Biochemist: The target is a DUF4262 domain-containing protein.

Target sequence: MRDIDDFLRRQDQIIDTTGWAVTHVLPTDDDPDTTAPFAYTVGLTAHDYPELIAAGLPPEVAHSLLNDLARRVYDKAERFAHGQSISDLIAGYDAVIIDGPPTDELLPAMAINRYGRDQIRLQQMVRPDQKGRFPWDNGYSFDPHAQPLIAQL

Starting minibinder: MSEKKKFLEEIKEVAKGKDEEEVHEKIFDLTFEFVKKKAKVEDLEKAKERIKEIFEKLPGERLENVVLVILKIFISLRSYNQ

Predicted starting complex, target first:
Amino acid sequence: MRDIDDFLRRQDQIIDTTGWAVTHVLPTDDDPDTTAPFAYTVGLTAHDYPELIAAGLPPEVAHSLLNDLARRVYDKAERFAHGQSISDLIAGYDAVIIDGPPTDELLPAMAINRYGRDQIRLQQMVRPDQKGRFPWDNGYSFDPHAQPLIAQL
Amino acid sequence: MSEKKKFLEEIKEVAKGKDEEEVHEKIFDLTFEFVKKKAKVEDLEKAKERIKEIFEKLPGERLENVVLVILKIFISLRSYNQ
Repeated sequence: MRDIDDFLRRQDQIIDTTGWAVTHVLPTDDDPDTTAPFAYTVGLTAHDYPELIAAGLPPEVAHSLLNDLARRVYDKAERFAHGQSISDLIAGYDAVIIDGPPTDELLPAMAINRYGRDQIRLQQMVRPDQKGRFPWDNGYSFDPHAQPLIAQL
Repeated sequence: MSEKKKFLEEIKEVAKGKDEEEVHEKIFDLTFEFVKKKAKVEDLEKAKERIKEIFEKLPGERLENVVLVILKIFISLRSYNQ
């Protein structure tokens, strides 16, 4: 059962209290088997910052990592540049931030609904493979569909 | 071809229409019927009203893009409780 008004009200409360909320999008039975789950923030746009997005991660992992990054942006006024490597987010690995627009695969629908598409920019936290390689590196071992990207680096 | 893919292809064809008001009405009806079929919403009139509001709230957007927003909200969205 879907009660969108309750969801929106709860999201508003979290955003008002914390500054952002994390929204999760999971594949449905109608989606191709290769469809990646993703998660994104809603609220950072109101503070002149892109919403943060992560794809291809278990929901609980994406939730923890996006909240960590959002806290750095919102509470500590940290800003990430396109192509920036972050070494203290994922234990044992670097992550990379990329800037890009919403795509059909990575569509932050709740942020678009709240702010209008013209106001939405995204920063994606890109995770590496088991050997620390990224999708743009030679030898990247994961299926490209497992972590769709909003841009090329 | 999945039901979602067939639906989106139909939306693309209807969006090519020349009569903006007729196109808007057809796309609204198709989208509501698809959501009704797939989302198992608790209150159909409330859902219909919400879909109408989304189309009205995003007036500069291409209708195809508004449809994608609606599907993500009603069908794919998950709340992760914190």

Structural biologist: Every structure and every effect on binding here is computed, a judgment from how a predicted interface scores rather than a measurement.

Biochemist: What happens with Glu61 to Gln, in a binder loop?

Structural biologist: Glu61 has no reliable contacts, since the starting design has no settled position on the target. The replacement is predicted to be harmless, but the placement stays uncertain, leaving little to interpret. The starting design remains the incumbent.

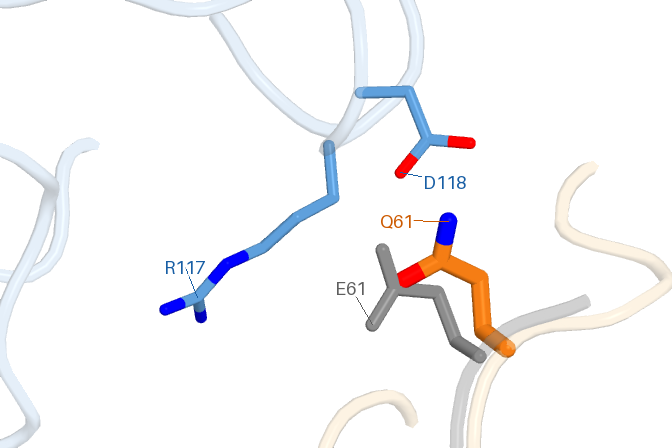
Glu61 to Gln near target Arg117 and Asp118, with the old side chain gray, the new one orange and target residues blue. Only one of the repeated predictions is pictured each time, with dashes for its possible hydrogen bonds; only those that persist from model to model count as bonds in the text.

Biochemist: And Leu68 to Lys, in the binder's fourth helix?

Structural biologist: Leu68 likewise has no dependable partner. This variant is strongly favored by the calculation and becomes the incumbent. The binder now has a defined position, with Lys68 lying against target Asp104 and forming a salt bridge. That charge pairing, impossible for leucine, probably helps anchor it.

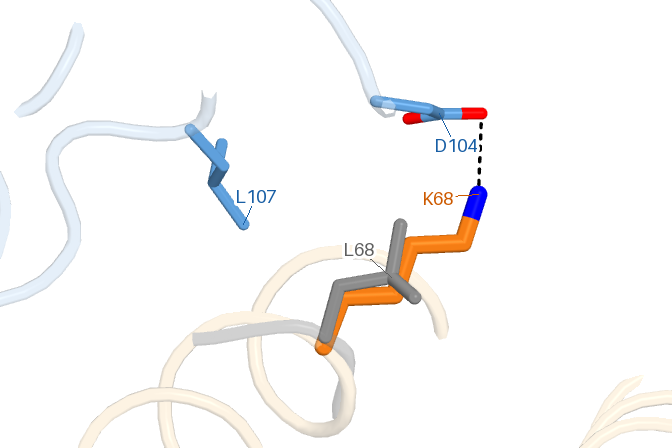
Leu68 to Lys, with target Asp104 and Leu107.

Biochemist: With Lys68 in place, what about Leu58 to Asn?

Structural biologist: This loop leucine rests on target Ile112. The replacement is predicted to be harmful and is dropped. Asn58 hydrogen-bonds to the backbone of target Arg117, and binder Val69 picks up target Leu107, but in this background those gains apparently fail to repay the lost hydrophobic contact.

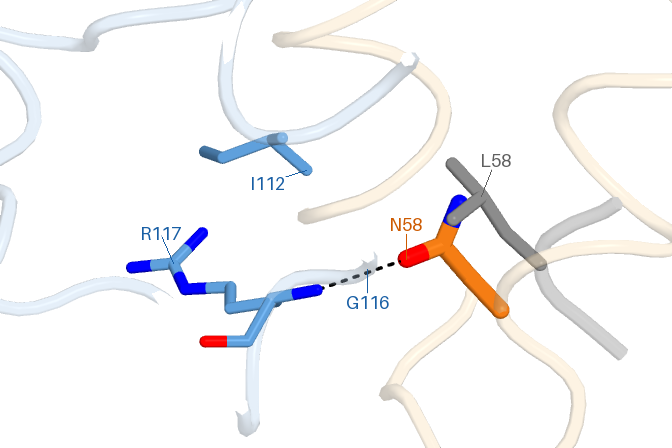
Leu58 to Asn, with target Ile112, Gly116 and Arg117.

Biochemist: How does Val69 to Arg fare?

Structural biologist: Val69, in the fourth helix, sits against target Ala109 and Ile112. The calculation disfavors the variant, so valine stays. Arginine keeps both partners and adds target Asn113, but binder Leu58, Glu61 and Lys68 lose their packing on target Ile112, Arg117 and Asp104, respectively. The long, charged side chain may disturb its neighbors' fit.

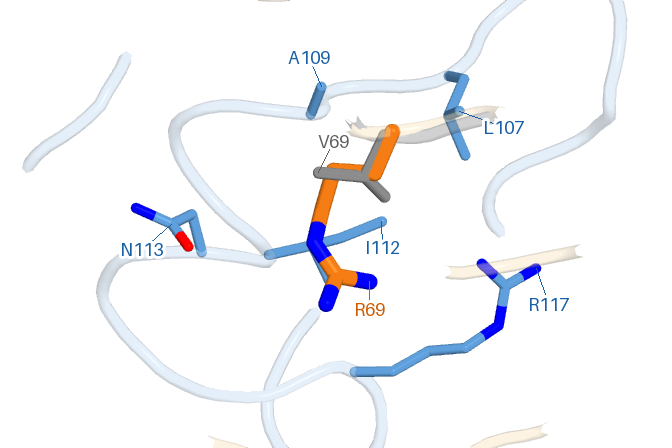
Val69 to Arg, with target Ala109, Ile112 and Asn113.

Biochemist: Further along that helix, Ser76 to Glu?

Structural biologist: Ser76 makes a backbone-to-backbone hydrogen bond with target Leu26. Glutamate is predicted to be damaging, and the incumbent stands. The bond survives, but the new carboxylate lies near target Asp31, and binder Ile73 leaves target Ala109. Repulsion between the acids is a plausible cause.

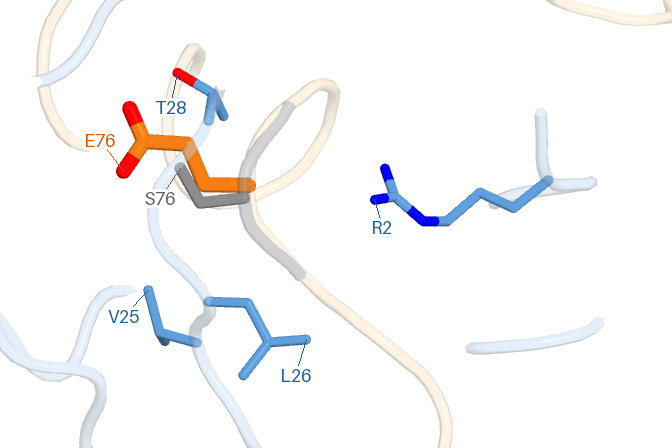
Ser76 to Glu, with target Val25, Leu26 and Thr28.

Biochemist: What of Arg50 to Leu, in the third helix?

Structural biologist: Arg50 forms a salt bridge with target Asp5 and leans on target Leu8. The replacement is predicted to be highly advantageous and is carried forward. Leu50 only grazes target Ile4 and Leu8, but the binder shifts: its Lys46 takes over the Asp5 salt bridge and its Lys38 meets target Asp30, while its Ser76 and Leu77 give up some contacts. The benefit probably comes from this reseating more than from leucine's own packing.

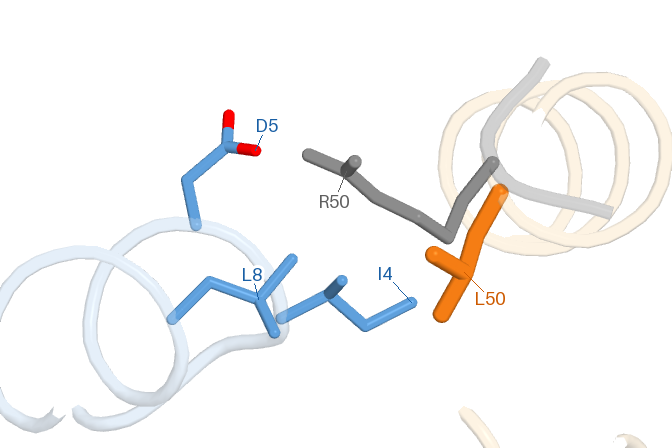
Arg50 to Leu, with target Ile4, Asp5 and Leu8.

Biochemist: On the design with Leu50 and Lys68, what does Ala39 to Phe do?

Structural biologist: Ala39, in the second helix, has no consistent target contact. Phenylalanine is predicted to be tolerated, without displacing the incumbent. The ring just brushes target Met1, and binder Arg78 gains contact with target Thr28. There seems to be little surface here for a large hydrophobic group to bury.

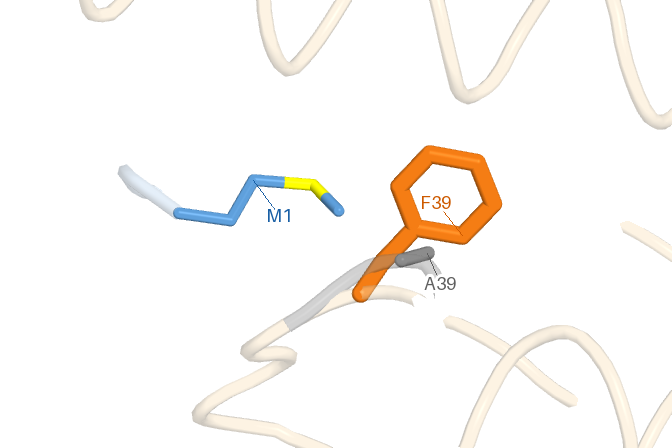
Ala39 to Phe, with target Met1.

Biochemist: And Ser79 to Gln, late in the fourth helix?

Structural biologist: Ser79 touches target Leu26 and hydrogen-bonds to its backbone. The calculation is indifferent to this variant, so serine stays. Glutamine preserves both interactions, suggesting that either neutral polar side chain can do the job.

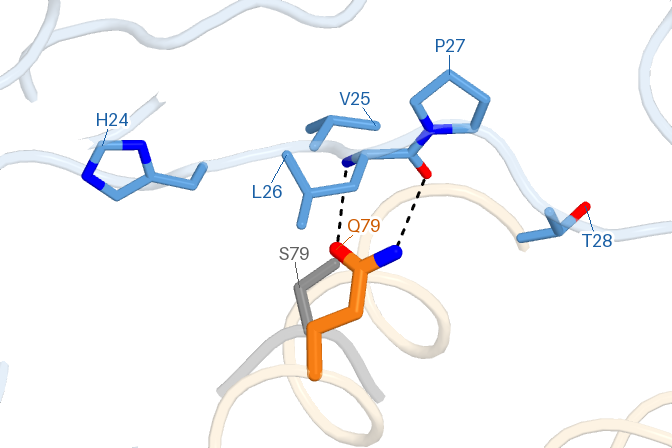
Ser79 to Gln, with target Val25, Leu26 and Pro27.

Biochemist: Back at position 61, how about Glu61 to Tyr?

Structural biologist: In the incumbent, Glu61 lies along target Arg117 and forms a salt bridge with it. Tyrosine is predicted to be very harmful and is discarded. The binder no longer has a reliable placement, perhaps through the lost charge pair, the added bulk or both. Glutamine also removed the charge, but from a design with no defined interface to lose.

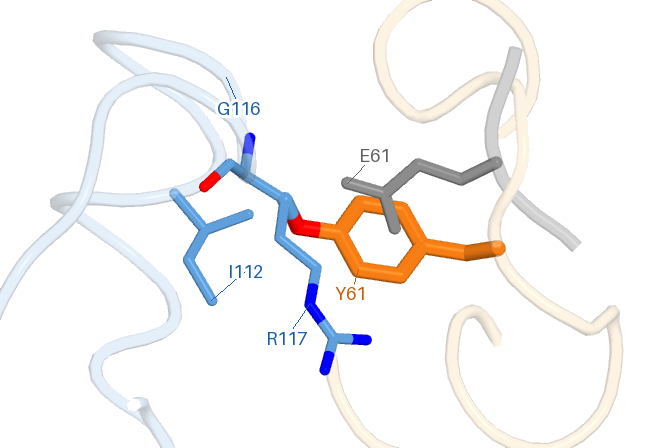
Glu61 to Tyr, with target Ile112, Gly116 and Arg117.

Biochemist: What about Lys57 to His, in the third helix?

Structural biologist: Lys57 makes only glancing contact with target Asn113. The variant is strongly disfavored by the calculation, and lysine is retained. Histidine actually packs against Asn113 and hydrogen-bonds to its backbone, so the contacts do not explain the outcome.

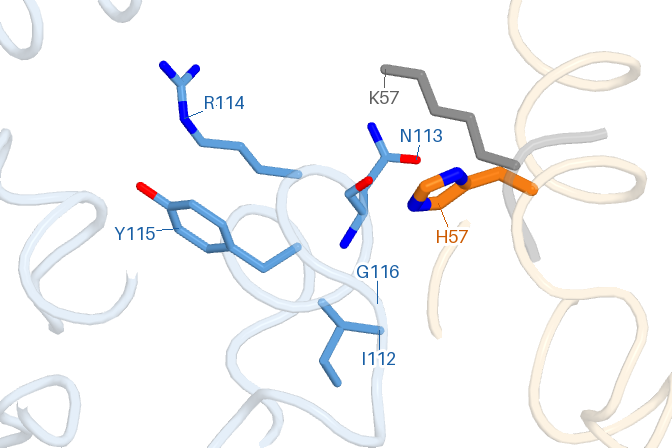
Lys57 to His, with target Ile112, Asn113 and Arg114.

Biochemist: How does Ser76 to Asp turn out?

Structural biologist: By now Ser76 only skims target Thr23, His24, Val25 and Tyr40. Aspartate is predicted to be severely damaging and is left behind. It makes the backbone bond with target Leu26 but, like glutamate, puts a negative charge near target Asp31. The binder moves, its Lys38 losing target Asp30 and its Lys46 no longer packing on target Asp5. Both acids point to electrostatic repulsion here.

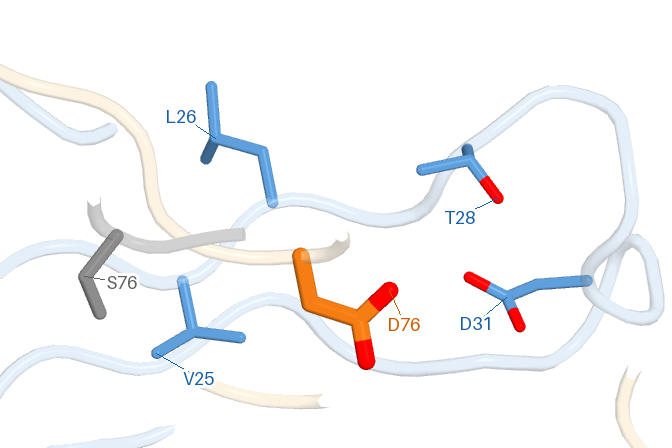
Ser76 to Asp, with the old binder laid onto the new pose beside target Leu26, Thr28 and Asp31.

Biochemist: And Lys4 to Arg, in the first helix?

Structural biologist: Lys4 forms a salt bridge with target Asp31. The replacement is predicted to be helpful, making this the incumbent. Arg4 keeps the bridge and adds a hydrogen bond from its backbone to target Asp30. Binder Ser2 and Glu3 also engage Asp30, though binder Lys38 loses its salt bridge there. Arginine may settle the start of the chain against this acidic loop.

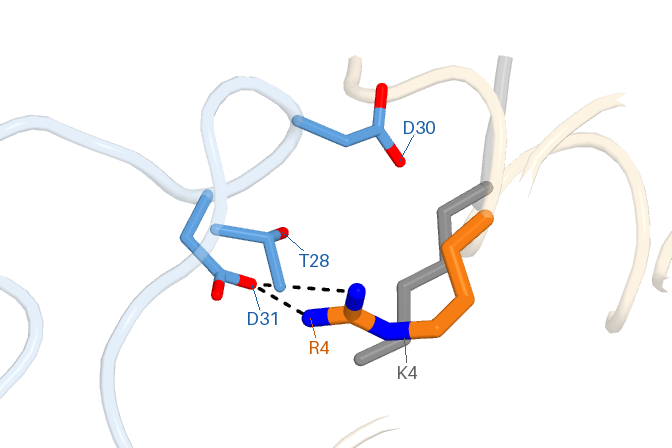
Lys4 to Arg, with target Thr28, Asp30 and Asp31.

Biochemist: With Arg4 included, what does Leu58 to Asn do?

Structural biologist: Leu58 still rests on target Ile112. This time the replacement is predicted to be harmless, though it is not adopted. Asn58 has no lasting contact, while binder Asn65 reaches target Arg117. The leucine's contribution seems to depend on context, perhaps mattering less once other anchors exist.

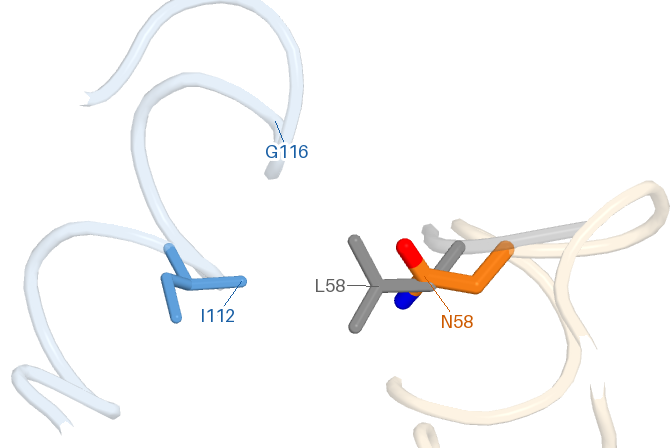
Leu58 to Asn, with target Ile112 and Gly116.

Biochemist: What about Leu77 to Ile, in the fourth helix?

Structural biologist: Leu77 nestles against target Ile4 and Phe7. The calculation heavily disfavors isoleucine, so leucine remains. Ile77 keeps Phe7 but trades Ile4 for target Thr23 and Met110, and its backbone bonds to target Arg2. The binder shifts, pulling its Ser2 and Glu3 off target Asp30. Branching closer to the backbone probably fits this patch differently, despite similar hydrophobicity.

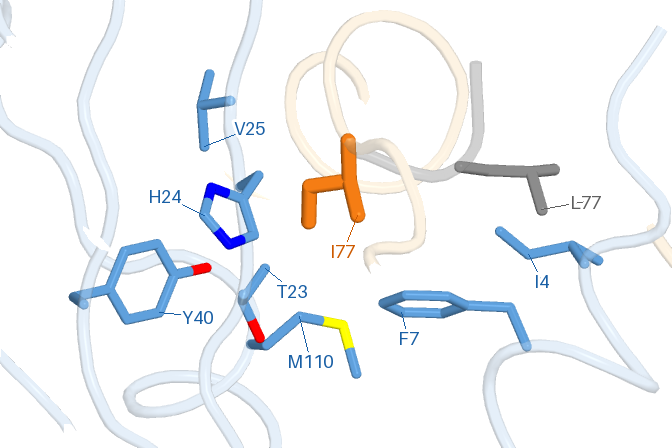
Leu77 to Ile, with target Ile4, Phe7, Thr23 and Met110.

Biochemist: Next door, Arg78 to Lys?

Structural biologist: Arg78 lies on target Thr28 and forms a salt bridge with target Asp29. Lysine is predicted to be very damaging and is not kept. The binder repositions, with Lys78 touching target Leu26 and bonding backbone to backbone with target His24, while binder Ile75 loses target Val25 and Thr28. Arginine's reach and broad charged tip probably hold Asp29 in a way lysine cannot.

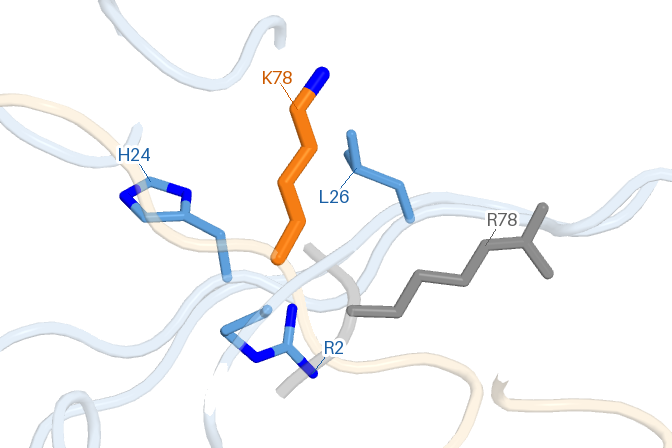
Arg78 to Lys, with the old binder laid onto the new pose beside target Arg2, His24 and Leu26.

Biochemist: How does Val69 to Ala fare?

Structural biologist: Val69 still contacts target Ala109 and Ile112. Alanine is predicted to be highly harmful, and the incumbent holds. The binder loses any dependable position. Taken with the arginine result, this suggests the site needs a compact hydrophobic group large enough to fill it.

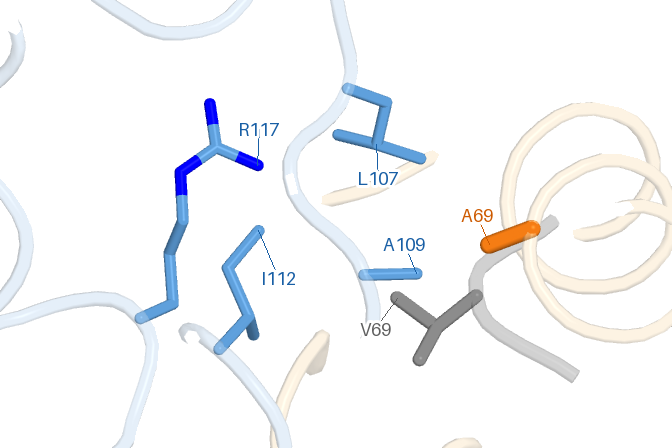
Val69 to Ala, with target Leu107, Ala109 and Ile112.

Biochemist: And Asp43 to Tyr, in a binder loop?

Structural biologist: Asp43 has only slight contact with target Ile4. The variant is disfavored by the calculation and set aside. Tyrosine lies against target Asp3 and binder Leu77 gains target Met110, but binder Ile75 loses target Val25. That exchange offers no clear explanation.

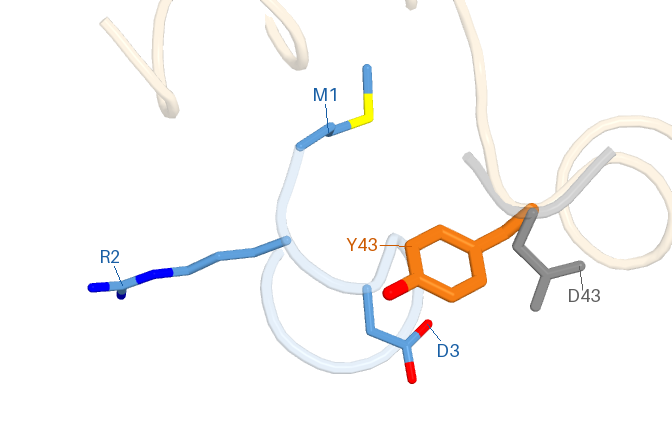
Asp43 to Tyr, with target Met1, Arg2 and Asp3.

Biochemist: Which design comes out best overall?

Structural biologist: The one combining Lys4 to Arg, Arg50 to Leu and Leu68 to Lys. It is very strongly favored over the start, and its interface is predicted with confidence.

Final sequence: MSERKKFLEEIKEVAKGKDEEEVHEKIFDLTFEFVKKKAKVEDLEKAKELIKEIFEKLPGERLENVVKVILKIFISLRSYNQ

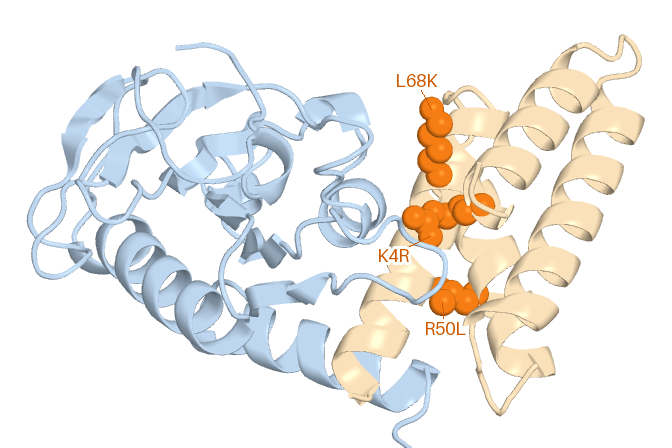
The whole final complex, with the target pale blue, the binder pale orange and side chains that differ from the start as orange spheres.

Biochemist: So what does this target want from a binder?

Structural biologist: The predictions favor a hydrophobic core on the binder's fourth helix: Val69 against target Ala109 and Ile112, and Leu77 against target Ile4 and Phe7. Binder Ile73, Ile75 and Tyr80 extend that surface, though they are untested. Around it they favor complementary charges: binder Lys68 with target Asp104, Arg4 with Asp31, Arg78 with Asp29, Lys46 with Asp5, and Glu61 with Arg117. Arginine is preferred to lysine at binder positions 4 and 78, leucine to arginine at 50, and either serine or glutamine suits 79.

The calculations argue against acids at binder position 76, alanine or arginine at 69, isoleucine at 77, tyrosine at 61 or 43, and histidine at 57. They reward precise shape and well-placed charge, so even a conservative replacement at an anchor can be costly.